Engineer: How does a nanobody grip a site where exposed hydrophobic side chains on strands lie beside polar, glycine-containing loops? The target is ThiS, a thiamine biosynthesis protein from Pseudomonadota.

Target sequence: MANVVCAQRLGDVGPLEPATYRGETVRDVLDAAAVDYPRLKNYVLDDQGRVRKHVAIFVGGSMQPRETVLDTVLGDADDLYIMQALSGG

Starting nanobody: QVQLQESGGGLVQPGGSLRLSCAASGSSVSLFDPGWYRQAPGKQRELVAAIFTNGIPLYADSVKGRFTISRDNAKNTVYLQMNSLKPEDTAVYYCTAMSPYVDGPYWGQGTQVTVSS

Predicted complex (target, then binder):
């Protein structure tokens, strides 16, 4: 079980308040959330299923590498926070 | 029209501490996703910390455990407490605000932080 929260800028994409979903990995939780928020996966993932460069995902308050985050195993009460990344500016 | 003004930068020795402030005017900081970015010479601007409207702080992995972002809505100010500073933290630090109600992020003018022996 993990909470999914999107930054305020992403309010038309995903949940602005913590929403709880079942899943073992970040990928599983995102799949579950996408049922309620159908635009979420298209924002987060490219057409190859990889996390887009302009997306930052945080697990337990720490930003995760985009290349590995989808397979990260979630512990009890872990939170996923999703925001737009402005790096490279 | 949101204006952001950073302060609190300076020269500090390794292991030292600084507290940055970002005073917002023109709108309440509670209506934005405030954050801190930094840019060292010749490098890309990078995220340091952000805070969501629900109050949850988020950090770049390189600063987690050393830096603390916070918000004081009554003073319309965002803070970055930087402890255990390292030379690699040397950069210009920028306060940002992001909101669905504006075309792009607002940036302050920046405050220099230099960590050197």
């Amino acid at each position: 079980m993990a909470n999914v929260v999107c930054a305020q800028r992403l309010g038309d994409v995903g949940p602005l308040e913590p929403a709880t979903y079942r899943g073992e990995t970040v990928r599983d939780v995102l799949d579950a959330a996408a049922v309620d928020y159908p635009r979420l996966k298209n924002y987060v993932l490219d057409d190859q299923g990889r996390v887009r460069k302009h997306v930052a995902i945080f697990v337990g308050g720490s930003m995760q590498p985009r290349e590995t985050v989808l397979d990260t195993v979630l512990g009890d009460a872990d939170d996923l926070y999703i925001m737009q990344a402005l790096s490279g500016g | 029209q949101v204006q952001l003004q950073e302060s609190g930068g300076g020269l500090v020795q390794p292991g030292g501490s600084l507290r940055l402030s970002c005073a917002a005017s023109g709108s309440s900081v509670s209506l934005f996703d405030p954050g801190w970015y930094r840019q060292a010479p010749g490098k890309q601007r990078e995220l340091v910390a952000a805070i969501f409207t629900n109050g949850i702080p988020l950090y770049a992995d390189s600063v987690k455990g050393r830096f603390t972002i916070s918000r004081d809505n009554a003073k319309n100010t965002v803070y970055l407490q930087m402890n255990s500073l390292k030379p690699e933290d040397t950069a210009v630090y920028y306060c940002t605000a992001m909101s669905p109600y504006v075309d792009g992020p607002y940036w302050g003018q920046g405050t220099q932080v230099t960590v050197s022996s």

Analyst: It has to cover the greasy surface while giving buried polar groups hydrogen-bond partners. All structures and outcomes here are model predictions, so experiments might show something different. Numbering runs sequentially along each chain, with no antibody scheme.

Engineer: Is the effect of D33G/V102N on affinity positive, negative, or null?

Analyst: Negative, by prediction. The binder's D33, in CDR1, rests against target A7 and Q8 and hydrogen-bonds to the backbone of Q8 and R9, while V102 in CDR3 only grazes R9. The variant cannot be placed reliably. Losing the carboxylate is a plausible cause, but the edits are not separated.

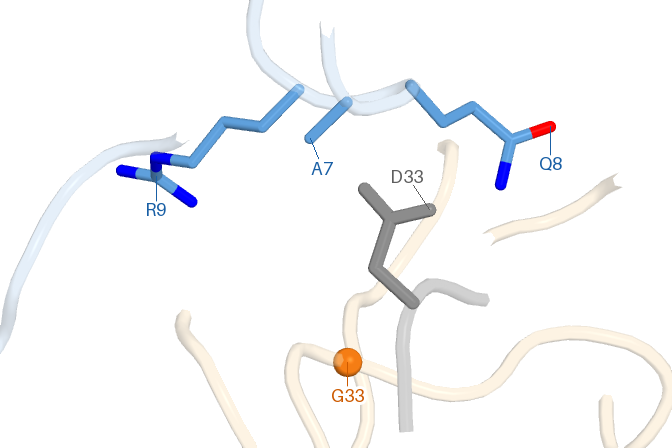
D33G overlaid on the earlier pose near target A7, Q8 and R9, with the old side chain gray, the new residue orange and the target blue. Only one of the repeated predictions is pictured each time, with dashes for its possible hydrogen bonds; the description keeps to bonds found in a majority of the models.

Engineer: Rate S99N as positive, negative, or null for affinity.

Analyst: Null, most likely. Serine at this CDR3 position hardly reaches target R9. Asparagine hydrogen-bonds to R9 through its own backbone, with no evident benefit, so serine stays.

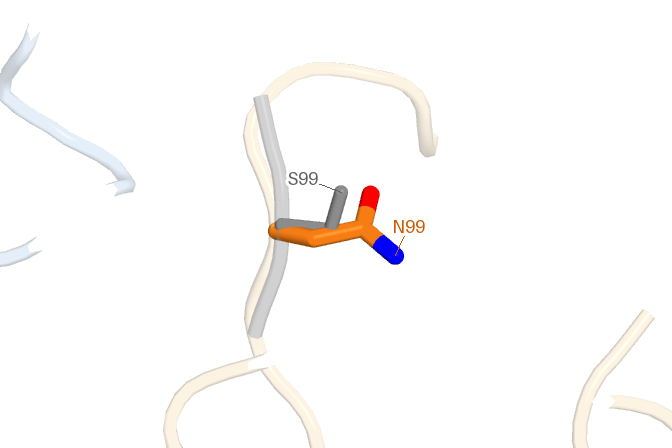
S99N, with no target residue close enough to draw.

Engineer: Estimate whether P105L improves, impairs, or maintains binding.

Analyst: Likely impairs. Proline in CDR3 lies against target L86, and leucine yields no dependable pose. Both are nonpolar, so the ring's compact shape or its restraint on the loop may be what matters.

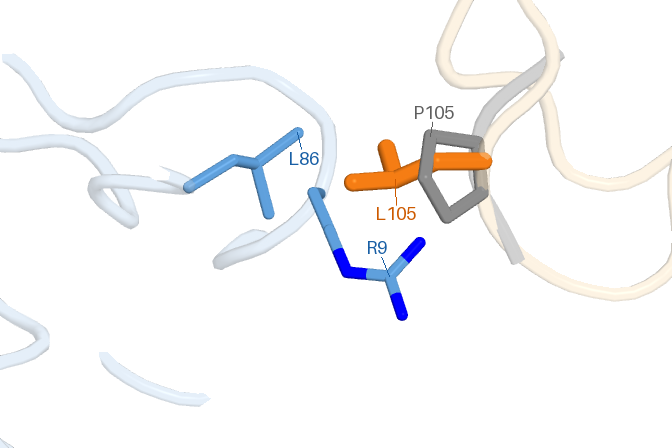
P105L overlaid on the earlier pose, with target R9 and L86.

Engineer: After D33S, how well does this binder bind?

Analyst: Probably less well than before, and its position on the target becomes uncertain. Serine can hydrogen-bond, but it is shorter and neutral, and may not replace aspartate against the backbone of target Q8 and R9.

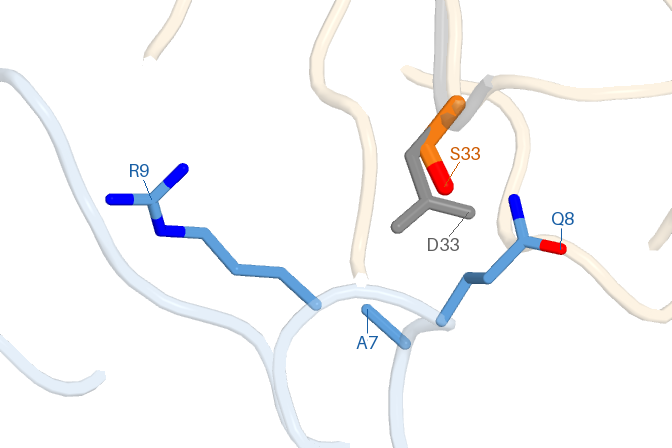
D33S overlaid on the earlier pose, with target A7, Q8 and R9.

Engineer: Is L58F positive, negative, or null for affinity?

Analyst: Negative, in the model. The binder's L58, in CDR2, nestles against the target's F58, G61 and Y81. An aromatic ring might seem suited to those neighbors, yet no convincing pose emerges, perhaps because it fits the space poorly. The starting design remains the running best.

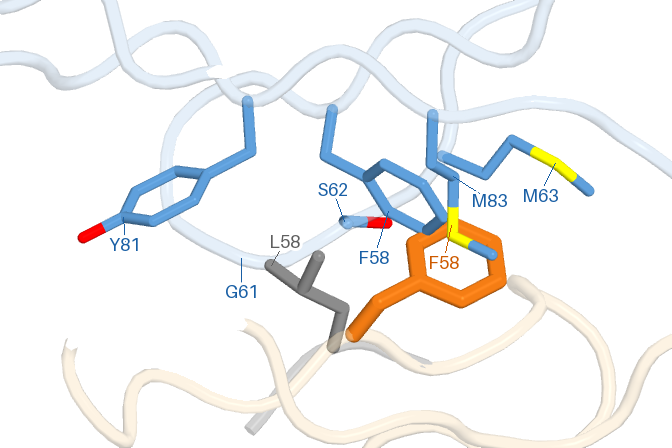
L58F overlaid on the earlier pose, with target F58, G61, S62, M63, Y81 and M83.

Engineer: How would you rate T53H?

Analyst: Strongly positive, most likely. Threonine in CDR2 touches only target Q8. Histidine contacts A7 too and hydrogen-bonds to the backbone of L16. Elsewhere, binder N54 gains a hydrogen bond to target Y81, and binder D33 loses its bond to R9. The imidazole seems to supply both reach and a polar partner. This becomes the running best.

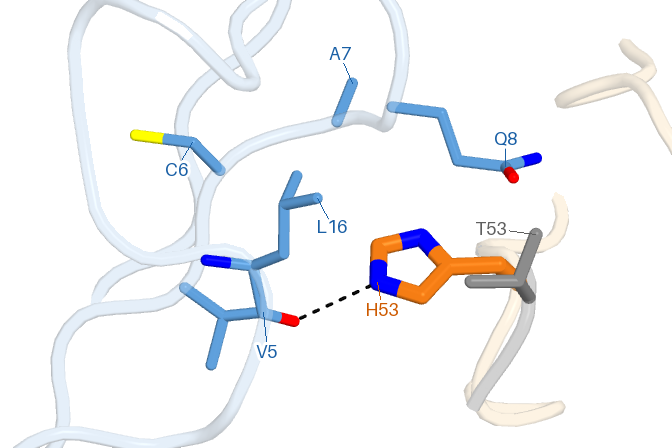
T53H beside target V5, C6, A7, Q8 and L16.

Engineer: Does H53F improve, impair, or maintain binding?

Analyst: Likely impairs, severely. Phenylalanine keeps only the contact with target Q8. The A7 contact and the L16 hydrogen bond go, as does binder N54's bond to Y81. A ring alone appears insufficient, which points to histidine's nitrogens.

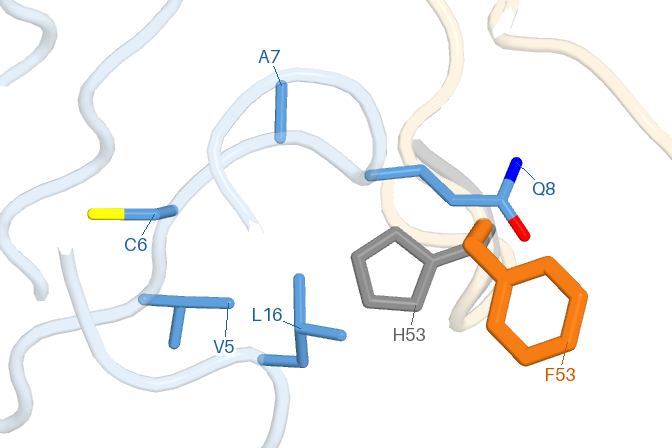
H53F beside target V5, C6, A7, Q8 and L16.

Engineer: How well does it bind after L58F/P105L?

Analyst: Probably much less well. The pair replaces the leucine against target F58, G61 and Y81 and the proline against L86, leaving no trustworthy pose. Each edit was unfavorable alone in the starting design, and H53 does not rescue them together.

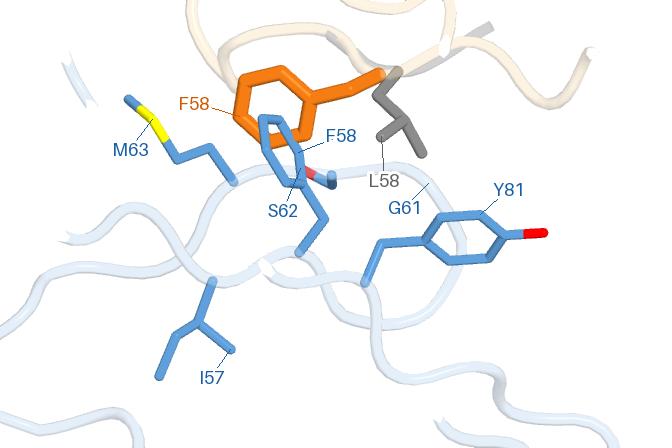
L58F from the paired edit, overlaid on the earlier pose, with target I57, F58, G61, S62, M63 and Y81.

Engineer: Is the effect of L58W positive, negative, or null?

Analyst: Strongly negative, as predicted. Tryptophan is larger still than phenylalanine, and again the binder finds no reliable placement. The space by target F58, G61 and Y81 seems ill suited to bulky rings.

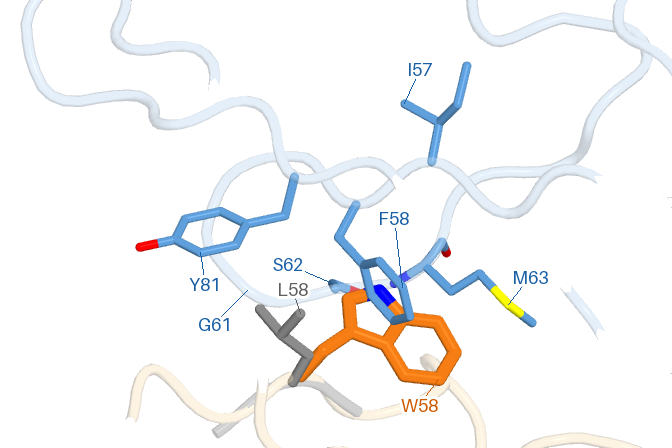
L58W overlaid on the earlier pose, with target I57, F58, G61, S62, M63 and Y81.

Engineer: Rate F32Q/L58E for affinity.

Analyst: Very negative, most likely. The binder's F32, in CDR1, merely brushes target Q8, whereas L58 meets a largely nonpolar patch. The new pose is unresolved. Burying a carboxylate there could be costly, though F32Q may contribute, for instance by altering CDR1's shape.

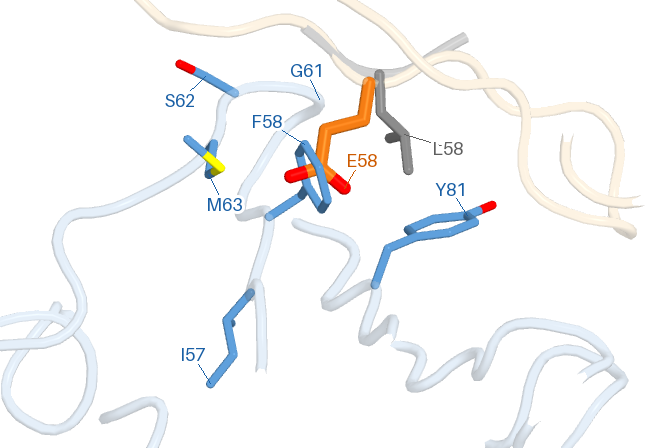
L58E from the paired edit, overlaid on the earlier pose, with target I57, F58, G61, S62, M63 and Y81.

Engineer: Estimate whether D33E/Y59W improves, impairs, or maintains binding.

Analyst: Likely improves. E33 keeps the contacts with target A7 and Q8 and the bond to Q8's backbone, but drops another bond that aspartate makes to Q8 in the running best. In CDR2, W59 retains tyrosine's backbone-to-backbone hydrogen bonds with target G61 and M63 and adds packing against G61 and S62.

Meanwhile, binder N54 loses its bond to Y81, and binder K64 loses its bond to G60 and its contact with S62. The broader ring may outweigh these losses, but neither edit can take sole credit. Both join the running best.

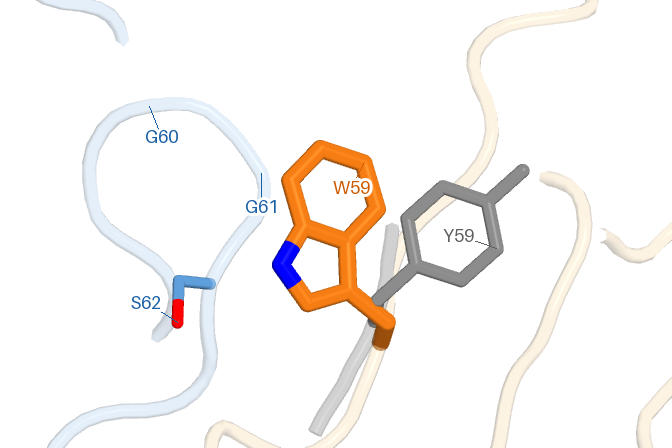
Y59W from the paired edit, beside target G60, G61 and S62.

Engineer: After M98E, how well does it bind?

Analyst: Probably about as well as before. Methionine in CDR3 touches target R9, Q84 and L86. Glutamate keeps R9 and forms a salt bridge with it, but gives up the other contacts. The gain and losses may cancel, and methionine stays.

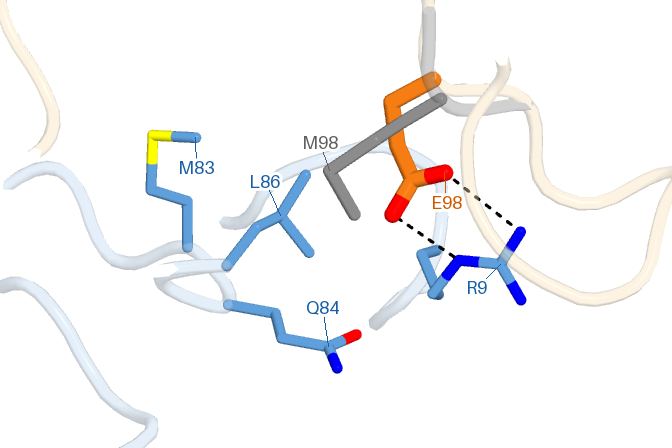
M98E beside target R9, M83, Q84 and L86.

Engineer: Is W59I positive, negative, or null?

Analyst: Negative, by prediction. The backbone bonds to target G61 and M63 survive, but the packing against G61 and S62 disappears. Binder K64 regains S62 and binder R45 makes a backbone bond with target G88, without making up the difference. This suggests that the broad ring is useful over this loop.

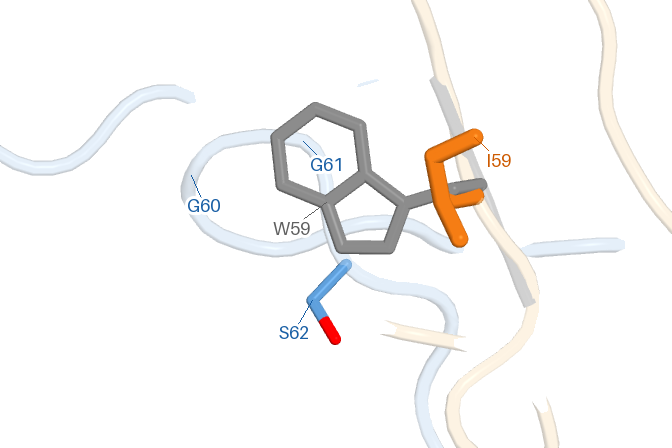
W59I beside target G60, G61 and S62.

Engineer: Rate H53S/I56P.

Analyst: Strongly negative, most likely. In CDR2, H53 lies against target A7, Q8 and L16 and bonds to L16's backbone, while I56 leans on Y81. The variant has no credible pose. Serine may fall short and proline may distort the loop, but their shares are unknown.

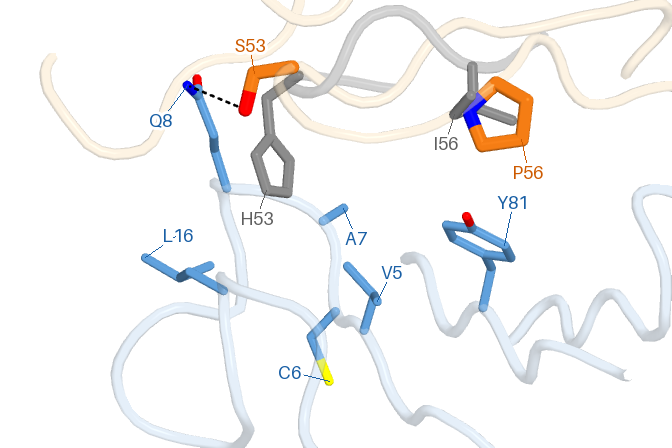
H53S/I56P with target V5, C6, A7, Q8, L16 and Y81.

Engineer: Does F52L improve, impair, or maintain binding?

Analyst: Likely improves. Phenylalanine in CDR2 contacts target V5, C6, A7 and Y81, and leucine keeps only A7 and Y81. The contacts do not explain the gain, though a smaller side chain might sit with less strain. F52L enters the running best.

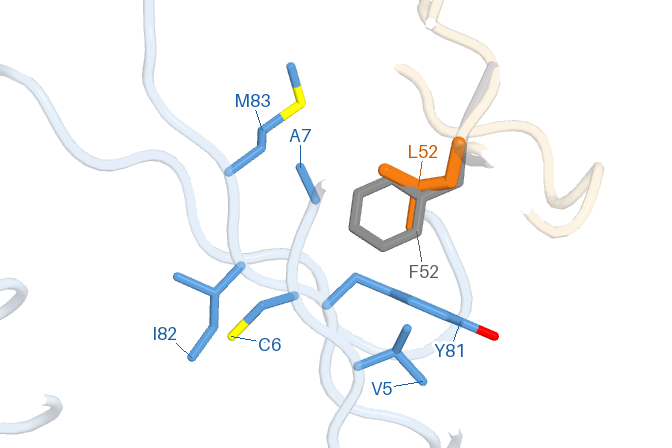
F52L beside target V5, C6, A7, Y81, I82 and M83.

Engineer: And how well does it bind after L58A?

Analyst: Probably far less well. Alanine still touches the target's F58 but no longer reaches G61 or Y81, and a new contact between binder R45 and target G88 does not compensate. Since smaller and larger replacements both fare badly, leucine seems to match this space in size and shape.

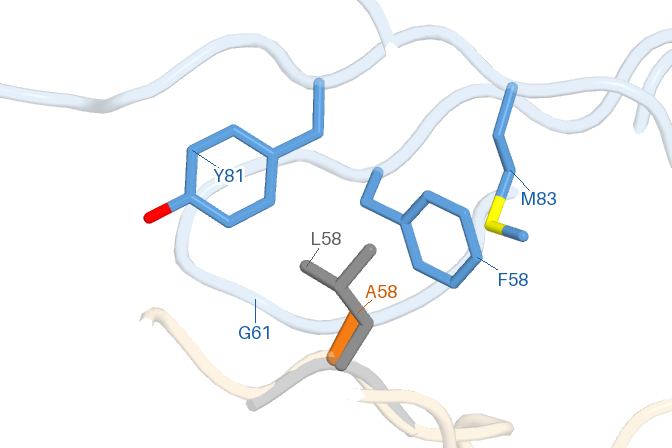
L58A beside target F58, G61, Y81 and M83.

Engineer: Which design is best overall?

Analyst: The one carrying D33E/F52L/T53H/Y59W. Its predicted binding is far better than the starting design's, and its interface is modelled with confidence.

Its sequence: QVQLQESGGGLVQPGGSLRLSCAASGSSVSLFEPGWYRQAPGKQRELVAAILHNGIPLWADSVKGRFTISRDNAKNTVYLQMNSLKPEDTAVYYCTAMSPYVDGPYWGQGTQVTVSS

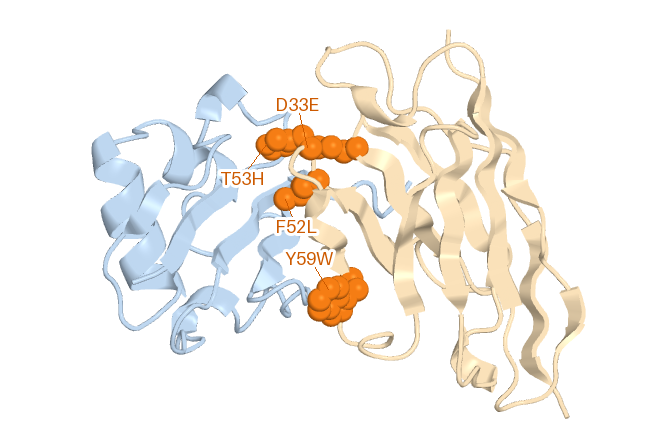
The whole final complex, with the target pale blue, the binder pale orange and the side chains that differ from the start as orange spheres.

Engineer: So what does this target want from a binder?

Analyst: The predictions favor a fitted hydrophobic center with hydrogen bonds to the surrounding backbone. On the binder, that means leucine at 58 against target F58, G61 and Y81, and leucine rather than phenylalanine at 52. Histidine at 53 reaches the target's L16 backbone, an acidic residue at 33 meets Q8, and tryptophan at 59 covers G61 and S62.

Binder P105 cradles target L86 together with framework Y37 and W107, though those two are never varied. Binder positions 98 and 99 tolerate the polar replacements tried, without gain.

The predictions argue against large rings or alanine at 58, and possibly a charge there. They also disfavor shortening the acid at 33, phenylalanine at 53, isoleucine at 59 and leucine at 105.